# Reshaping a nanobody against a prolyl isomerase

The nanobody covers a mixed surface on a peptidyl-prolyl cis-trans isomerase from Cellvibrionales: strands bearing aromatic, aliphatic and charged side chains, the loops around them, and an acidic stretch near the C-terminus. Every structure and outcome here is computed, and no binding has been measured.

Target sequence: MVICQNSAVSFQYTLTDEKGKEIGSSPEDHPLEYIHGLGKIIPGLERALEGKKVGDEVLVTVEPKDAYGEKFDHLINEVPRANFGENEKDLKVGRRFQANTDKGTVTVDIIALTDETVTVDGNHPLAGKTLTFDVKILEVREATKEEIESCSEEEDIKTKH

Starting nanobody: QVQLVESGGGVVQTGDSLMLSCTVSGHTDRIQAMGWFRQTPRKQREFVAAIDVLDGSTIYGNSVKGRFTVSRDNAKNMVYLRMNSLKPEDTAVYFCAVDDHPIGPRNRPSNYHYWGQGTQVTVSS

Folding the sequences together gives this model.
């Protein structure tokens, strides 16, 4: 059976950046599962797995536009420390948390601090990265009607911004 | 290893609100998302809600969208589920779970590696 629309797919993977540094991988005893053709994984990976079968090894490189998007400089801002409210005492470079802004509450990464300001980065951690997946297909089956209906009831979080 | 303990379940009436809590402990550095699932006898676990640890985005099952809210307290390693406008159909054992995959869908129980023991919510007519 080959991967096509509504295939339930299980695979193991290693994910690296453009410099070959491993960003992550499936746990050895816990492969990733999804239903194909419903936009539940990043677009570049989903396209590359179409037509593959159990035992196939797939090496695919995905540009940001087909993964987690471009990194944008306008999402890097300097804001007053007071915008963090009671979290101000917990500010450290490298910490990630929610901040109050003029446009509401957002999740940001702290990249710089002064006595009065915080420089925050609102980009997804993988934004702007070209990603290489080394995939091993472990299982392909037809998804059940119930599984397909469960997927159509909610959006996948993989492609935000 | 990661351990999860749910609390806050109980018996309530139709239209009531309830908040569930989940305390997460152990080796938490690899957690990528936290989810809530529910199960009635003889049925598969149903997806309720999830929150992404990295970007804070949330998703909801269609049966609870607009009524339930998932949130996280990073400092306390806790995840919450606020349930408003409860219906008898919401009666179930509610489980919190963690997903350690850096990619992939957050609404499939099979992608969640660590699970709590569950807490019962019963909504009376």
């Amino acid at each position: 059976m080959v991967i096509c629309q509504n295939s339930a797919v299980s695979f193991q993977y290693t994910l690296t950046d453009e410099k070959g540094k491993e960003i992550g991988s499936s746990p050895e005893d816990h492969p990733l599962e999804y239903i194909h053709g419903l936009g539940k994984i990043i677009p570049g990976l989903e396209r590359a797995l179409e037509g593959k079968k159990v035992g196939d090894e797939v090496l695919v490189t995905v540009e940001p536009k087909d993964a987690y998007g471009e990194k944008f400089d306008h999402l890097i801002n300097e804001v007053p420390r007071a915008n963090f409210g009671e979290n101000e005492k917990d500010l450290k470079v490298g910490r990630r948390f929610q901040a109050n802004t003029d446009k509401g509450t957002v999740t940001v990464d702290i990249i710089a601090l002064t006595d009065e300001t915080v420089t925050v980065d609102g980009n997804h951690p993988l934004a702007g990265k070209t990603l290489t997946f080394d995939v091993k297909i472990l299982e392909v089956r037809e998804a059940t009607k119930e599984e397909i209906e469960s997927c159509s009831e909610e959006e996948d979080i993989k492609t935000k911004h | 290893q990661v351990q999860l303990v749910e609390s806050g379940g109980g018996v309530v009436q139709t239209g009531d609100s309830l908040m569930l809590s989940c305390t997460v402990s152990g080796h938490t550095d690899r957690i990528q998302a936290m989810g809530w699932f529910r199960q009635t006898p003889r049925k598969q676990r149903e997806f309720v809600a999830a929150i992404d640890v990295l970007d804070g985005s949330t998703i909801y099952g269609n049966s609870v969208k607009g009524r339930f809210t998932v949130s996280r307290d990073n400092a306390k390693n806790m995840v919450y589920l606020r349930m408003n406008s409860l219906k008898p159909e919401d009666t179930a054992v509610y489980f919190c779970a963690v997903d350690d995959h850096p990619i992939g869908p957050r609404n499939r129980p099979s992608n969640y590696h660590y699970w709590g023991q569950g807490t019962q919510v019963t909504v009376s007519s």

Numbering runs sequentially along each chain and follows no antibody scheme. Each candidate is made from, and compared with, the best design so far, called the parent.

## 1. I103K

What happens when I103K puts a lysine in the binder's CDR3 loop?

Result: The change is predicted to impair binding severely. Ile103 nestles against the target's Tyr13, Leu32 and Phe133, whereas the lysine candidate has no reliable placement. Burying a charge among these nonpolar groups is probably too costly.

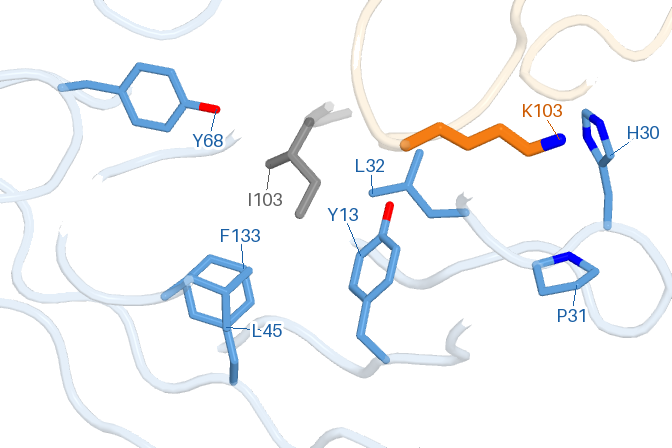
I103K laid onto the parent's pose near target Tyr13, Leu32 and Phe133, with the old side chain gray, the new one orange and target residues blue. These views use one predicted model apiece and draw its polar contacts as dashes; the description keeps to bonds found in a majority of the models.

## 2. L54S/T58Q/P105A

How does L54S/T58Q/P105A, spanning CDR2 and CDR3, fare?

Result: The modelled interface deteriorates sharply, leaving the pose uncertain. In the parent, Leu54 meets target Pro125, Pro105 meets target Tyr34 and Lys40, and Thr58 has no regular partner. Smaller side chains may sacrifice that packing, but no single change can be blamed.

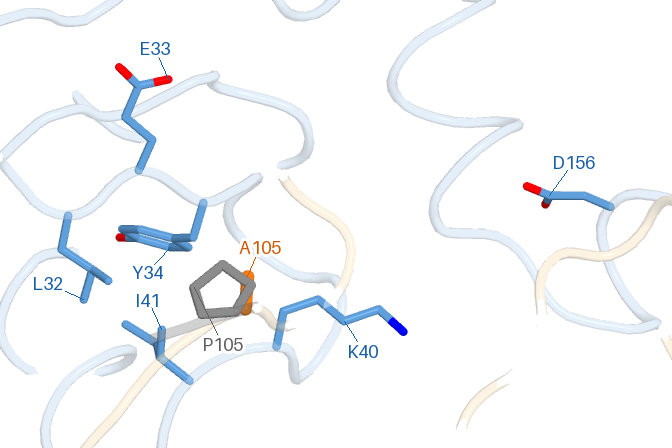
P105A beside target Tyr34 and Lys40.

## 3. T58I

Does swapping a hydroxyl for hydrocarbon in CDR2, with T58I, matter?

Result: It is predicted to be tolerated, without a gain, so the parent stays. Isoleucine merely grazes target Asp156, suggesting a peripheral position. Elsewhere, binder Ile103 reaches target Phe11, while binder Asp55 loses a hydrogen bond to target Thr107.

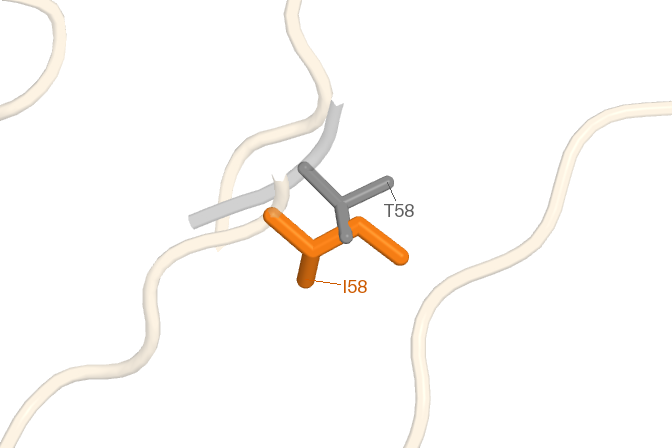
T58I, with no target residue near enough to draw.

## 4. H101Y

Can one ring replace another in CDR3, as in H101Y?

Result: This candidate is expected to be a much weaker binder. His101 fits among target Ser26, His30, Pro31 and Leu32 and hydrogen-bonds to the His30 backbone. Tyrosine yields no dependable pose, perhaps because it is too long to reproduce that arrangement.

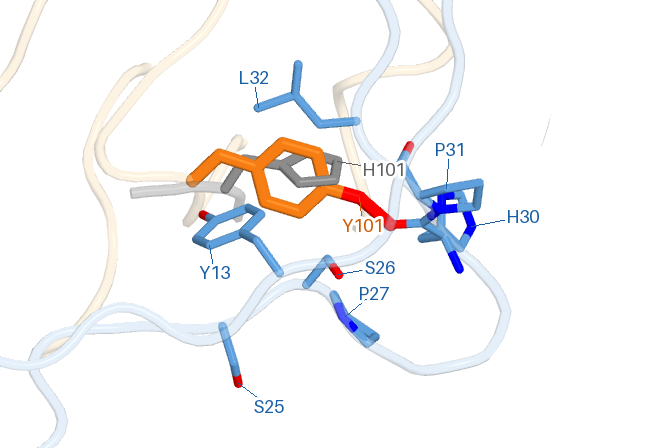
H101Y among target Ser26, His30, Pro31 and Leu32.

## 5. I103L/P105S/R108K

What follows from I103L/P105S/R108K, all within CDR3?

Result: The combination is predicted to be very damaging, and its placement is unclear. It disturbs the packing residues Ile103 and Pro105 along with Arg108, which forms salt bridges to target Glu33 and Glu147. Lysine retains the charge with different reach, but the individual effects cannot be separated.

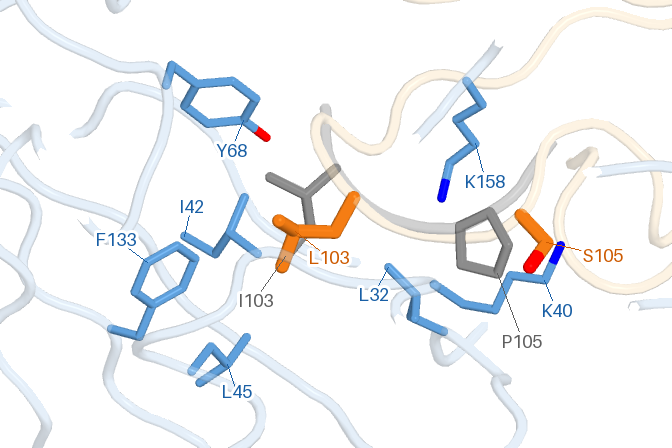
I103L/P105S near target Leu32, Lys40 and Phe133.

## 6. R108T/S110W/N111W

What if R108T/S110W/N111W brings tryptophans into CDR3?

Result: The modelled interface deteriorates greatly, and no convincing complex emerges. The original residues all engage target Glu33, Arg108 through a salt bridge and Ser110 and Asn111 through hydrogen bonds. Losing this network, adding bulk, or both could be responsible.

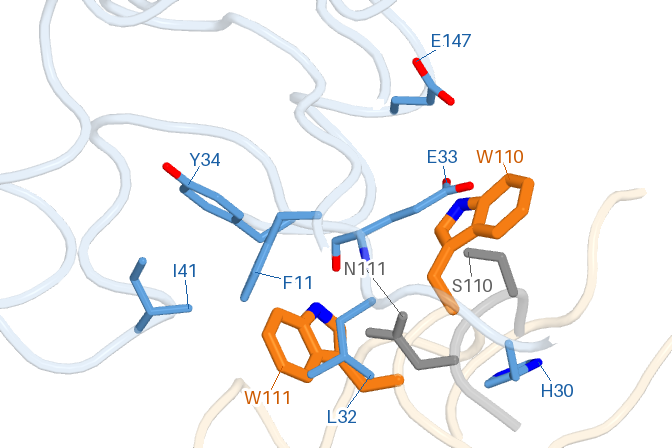
S110W/N111W near target His30, Glu33 and Tyr34.

## 7. N111R

How does an extra positive charge from N111R affect CDR3?

Result: It is predicted to impair binding. Asn111 lies against target Glu33 and hydrogen-bonds to its backbone, while arginine leaves the pose unresolved. A short amide that fits the backbone seems more useful here than an opposite charge.

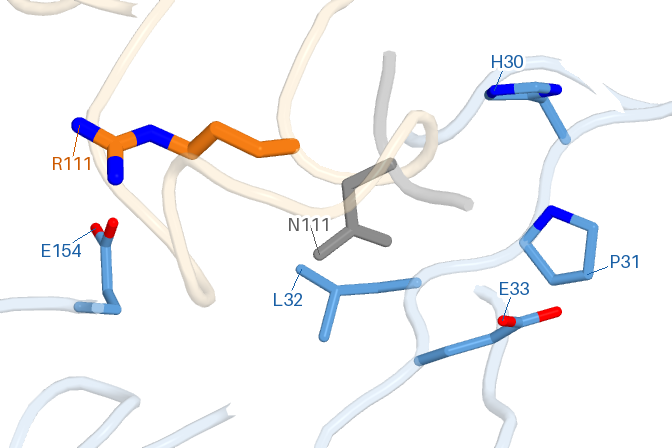
N111R beside target Leu32 and Glu33.

## 8. R106K

Does exchanging basic side chains in CDR3 through R106K make a difference?

Result: Predicted binding is essentially unchanged, and the parent is retained. Arg106 has no consistent partner, and lysine only brushes target Glu154. Binder Pro102 gains a backbone hydrogen bond to target Tyr68, possibly offset by contacts lost at binder Asp55 and Asn111.

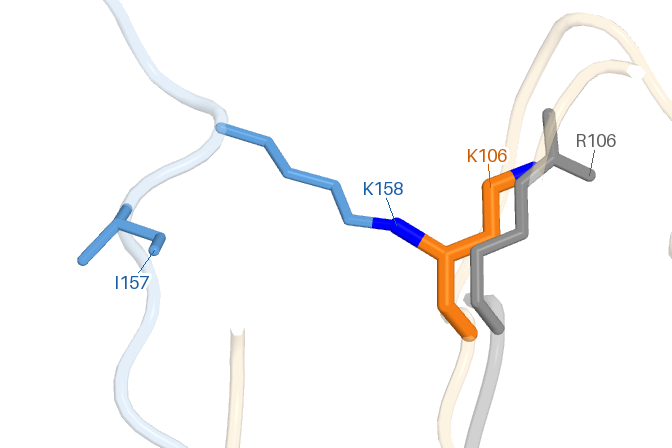
R106K near target Ile157 and Lys158.

## 9. I59L

What does moving a side-chain branch in CDR2, with I59L, do?

Result: The change is predicted to be tolerated, but is not carried forward. Packing shifts from target Ile157 to Glu155, apparently an even trade along the target's tail.

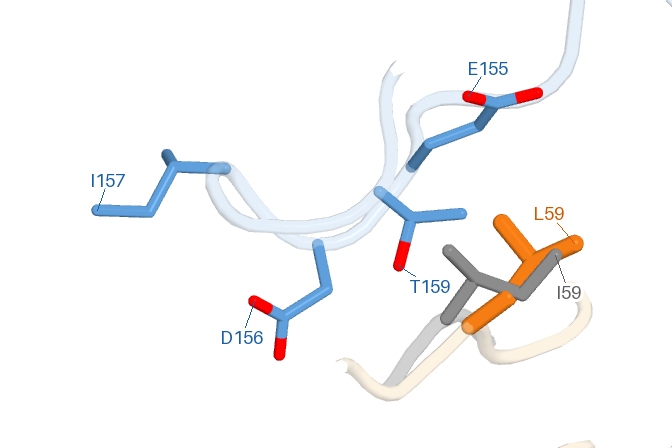
I59L alongside target Glu155 and Ile157.

## 10. G104N

What happens when G104N gives a CDR3 glycine a side chain?

Result: A far weaker binder is expected. Gly104 only skims target Leu32, Lys40 and Ile41, yet asparagine leaves no trustworthy pose. Space may be tight, or the loop may need backbone angles that favor glycine.

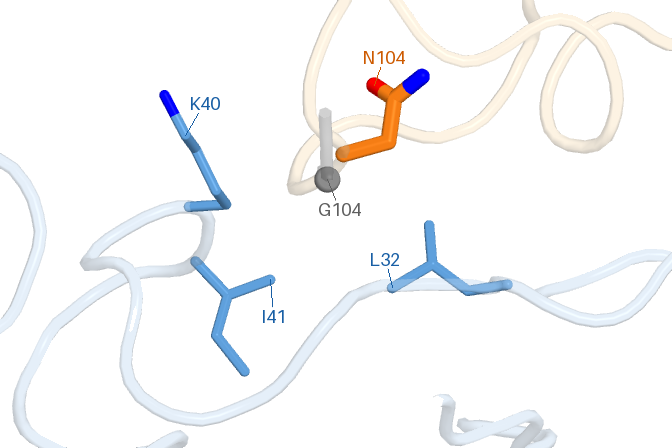
G104N next to target Leu32, Lys40 and Ile41.

## 11. G104D

And with an acid at the same position, G104D?

Result: This too is predicted to be highly damaging. Although target Lys40 offers a nearby positive charge, the complex is poorly defined. Both replacements point toward a need for glycine's size or flexibility.

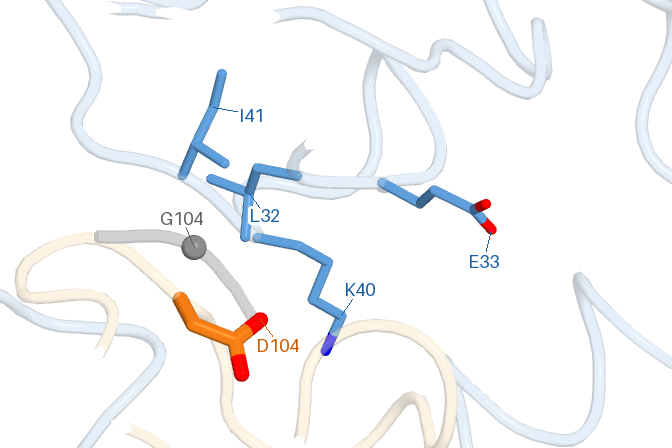
G104D next to target Glu33, Lys40 and Ile41.

## 12. P102I

How does CDR3 respond when P102I replaces a proline?

Result: The modelled interface improves, and this candidate becomes the parent. Pro102 rests on target Tyr13, whereas isoleucine makes a backbone hydrogen bond to it and reaches target Leu15, Ile23 and Gly24. Unlike proline, isoleucine offers a backbone NH and a projecting hydrophobic side chain, and both plausibly help.

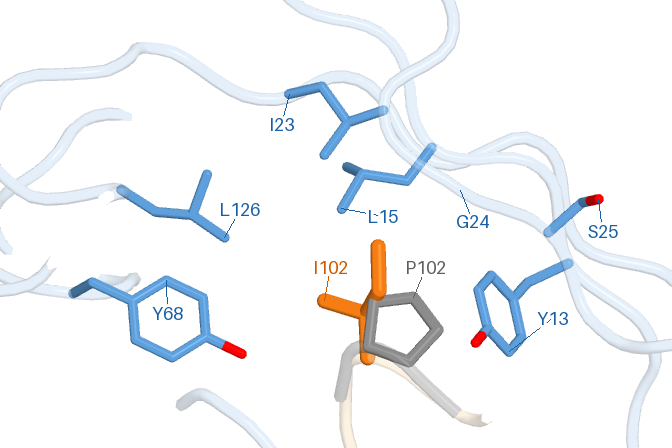
P102I among target Tyr13, Leu15, Ile23 and Gly24.

## 13. L54D/N111L/Y112N

What comes of redistributing polarity with L54D/N111L/Y112N?

Result: The set is predicted to impair binding greatly, with no settled pose. In this parent, Leu54 contacts target Arg96 and Pro125, Asn111 bonds to the target's Glu33 backbone, and Tyr112 grazes target His30. Leucine cannot supply asparagine's side-chain hydrogen bond, although any of the changes might contribute.

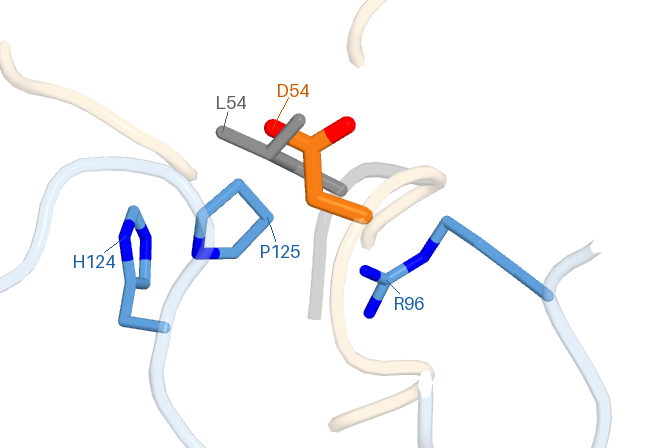
L54D laid onto the parent's pose near target Arg96, His124 and Pro125.

## 14. I103L

What does I103L do as a single change in this parent?

Result: It is predicted to be advantageous and is kept alongside P102I. Leucine preserves contact with target Tyr13, Leu32 and Phe133 while trading Phe11 for Ile41. Its branching probably suits the hydrophobic pocket better in this version of the loop.

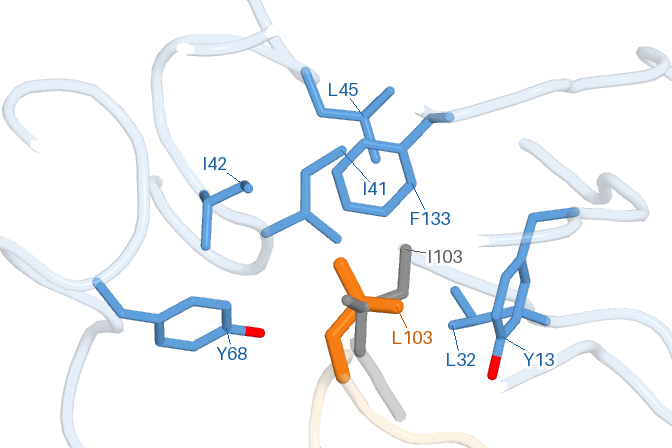
I103L among target Tyr13, Leu32, Ile41 and Phe133.

## 15. Y112R

How does Y112R, late in CDR3, turn out?

Result: The candidate is expected to be a much weaker binder and cannot be placed reliably. Tyr112 has only a glancing contact with target His30, so the contacts do not explain this. Its ring may support the loop's own shape.

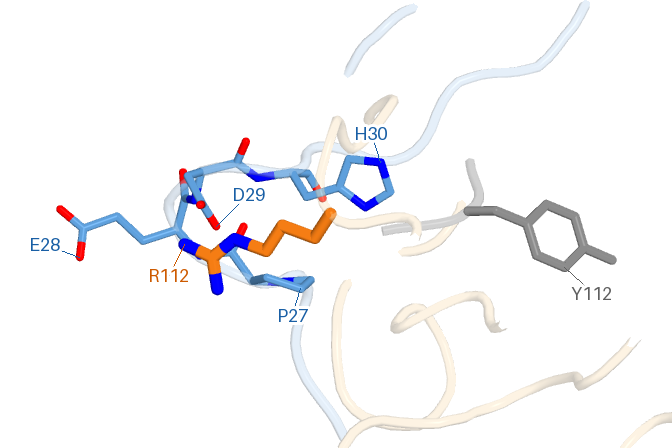
Y112R laid onto the parent's pose near target Glu28, Asp29 and His30.

## 16. L103W/P105L/N111L

What about the larger or greasier side chains of L103W/P105L/N111L?

Result: The modelled interface deteriorates badly, with no clear pose. Tryptophan may overfill Leu103's pocket, but the candidate also gives up Pro105's fit against target Tyr34 and Lys40 and Asn111's bond to target Glu33. The cause remains open.

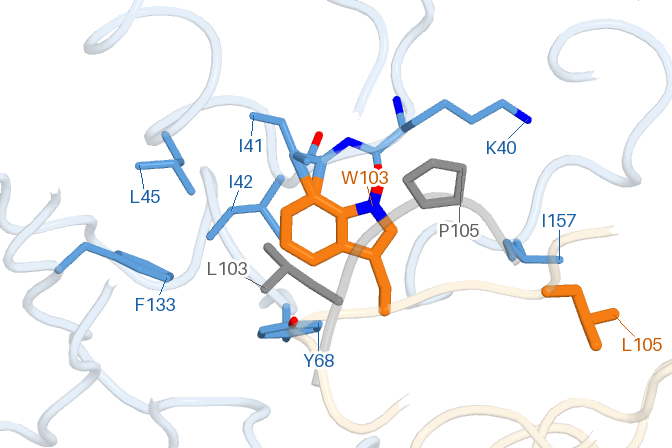
L103W/P105L near target Lys40, Ile41 and Phe133.

## 17. I102P

What if I102P now restores the original proline?

Result: The reversal is predicted to be severely damaging. It removes the isoleucine engaging target Tyr13 and Leu15, and the pose becomes doubtful. This candidate is simply the starting design with I103L, so Leu103's benefit appears to depend on Ile102. The same Pro102 and Leu103 pairing may have hurt candidate 5.

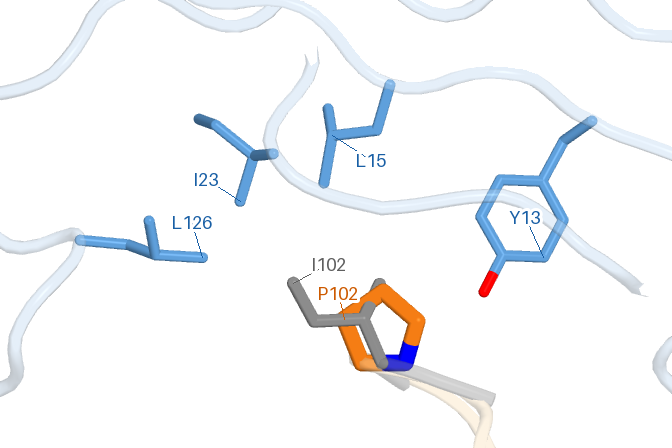
I102P near target Tyr13, Leu15 and Ile23.

## 18. I51V/T58I/D100Q

How does I51V/T58I/D100Q, altering CDR2 and removing a CDR3 charge, compare?

Result: It is predicted to improve binding and is carried forward. None of the new side chains contacts the target steadily, and Asp100's packing against target Pro27 disappears. Elsewhere, binder Asp55 gains a salt bridge to target Lys160, and binder Asn62 and Asn107 gain hydrogen bonds to target Glu153, while binder Pro105 and Ser110 shed some contact. The benefit seems indirect and cannot be assigned to one change.

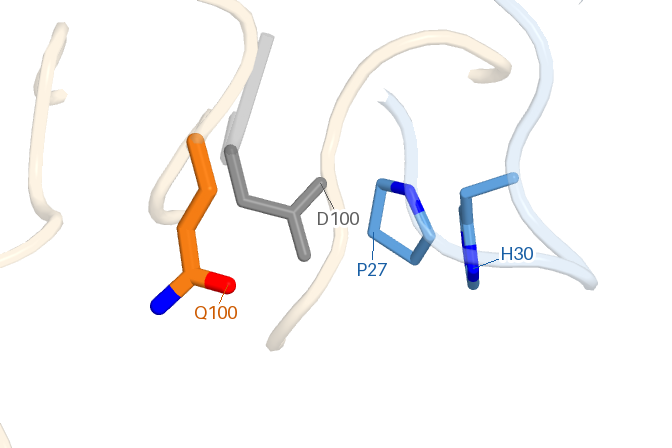
D100Q near target Pro27 and His30.

## The final design and what the target wants

Candidate 18 is the best overall. Carrying I51V/T58I/D100Q/P102I/I103L, it has a confidently modelled interface and is expected to be a far stronger binder than the starting nanobody.

Final sequence: QVQLVESGGGVVQTGDSLMLSCTVSGHTDRIQAMGWFRQTPRKQREFVAAVDVLDGSIIYGNSVKGRFTVSRDNAKNMVYLRMNSLKPEDTAVYFCAVDQHILGPRNRPSNYHYWGQGTQVTVSS

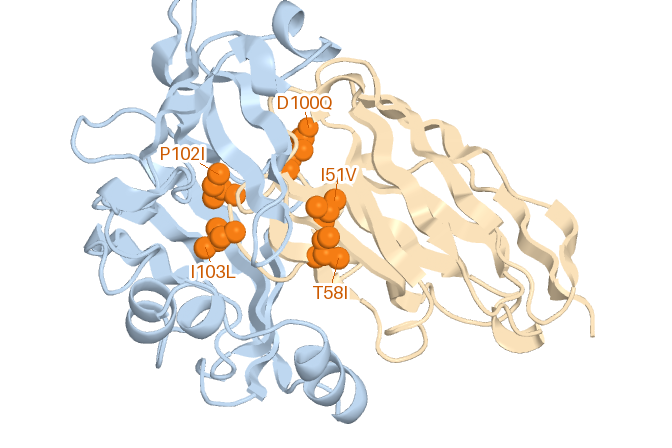
The final complex, with the target pale blue, the binder pale orange and side chains that differ from the start as orange spheres.

The predictions favor a hydrophobic CDR3 tip with the aliphatic pair Ile102 and Leu103 kept together. Ile102 covers target Tyr13, Leu15 and Ile23, and Leu103 sits among target Tyr13, Leu32, Ile41 and Phe133. Flanking them, the preferred loop keeps His101 bonded to the target's His30 backbone, glycine at 104, and Pro105 against target Tyr34.

Around that tip, the favored design is polar. Binder Arg108, Ser110 and Asn111 converge on target Glu33, with Arg108 also pairing with target Glu147. Binder Asp55, Asn62 and Asn107 engage the target's C-terminal stretch, while binder positions 58, 59 and 106 show some latitude.

The predictions argue against lysine at binder position 103, tyrosine at 101, asparagine or aspartate at 104, arginine at 111 or 112, and proline at 102 beside Leu103. They also favor caution with residues that make little contact, and judging each change in the loop that will carry it.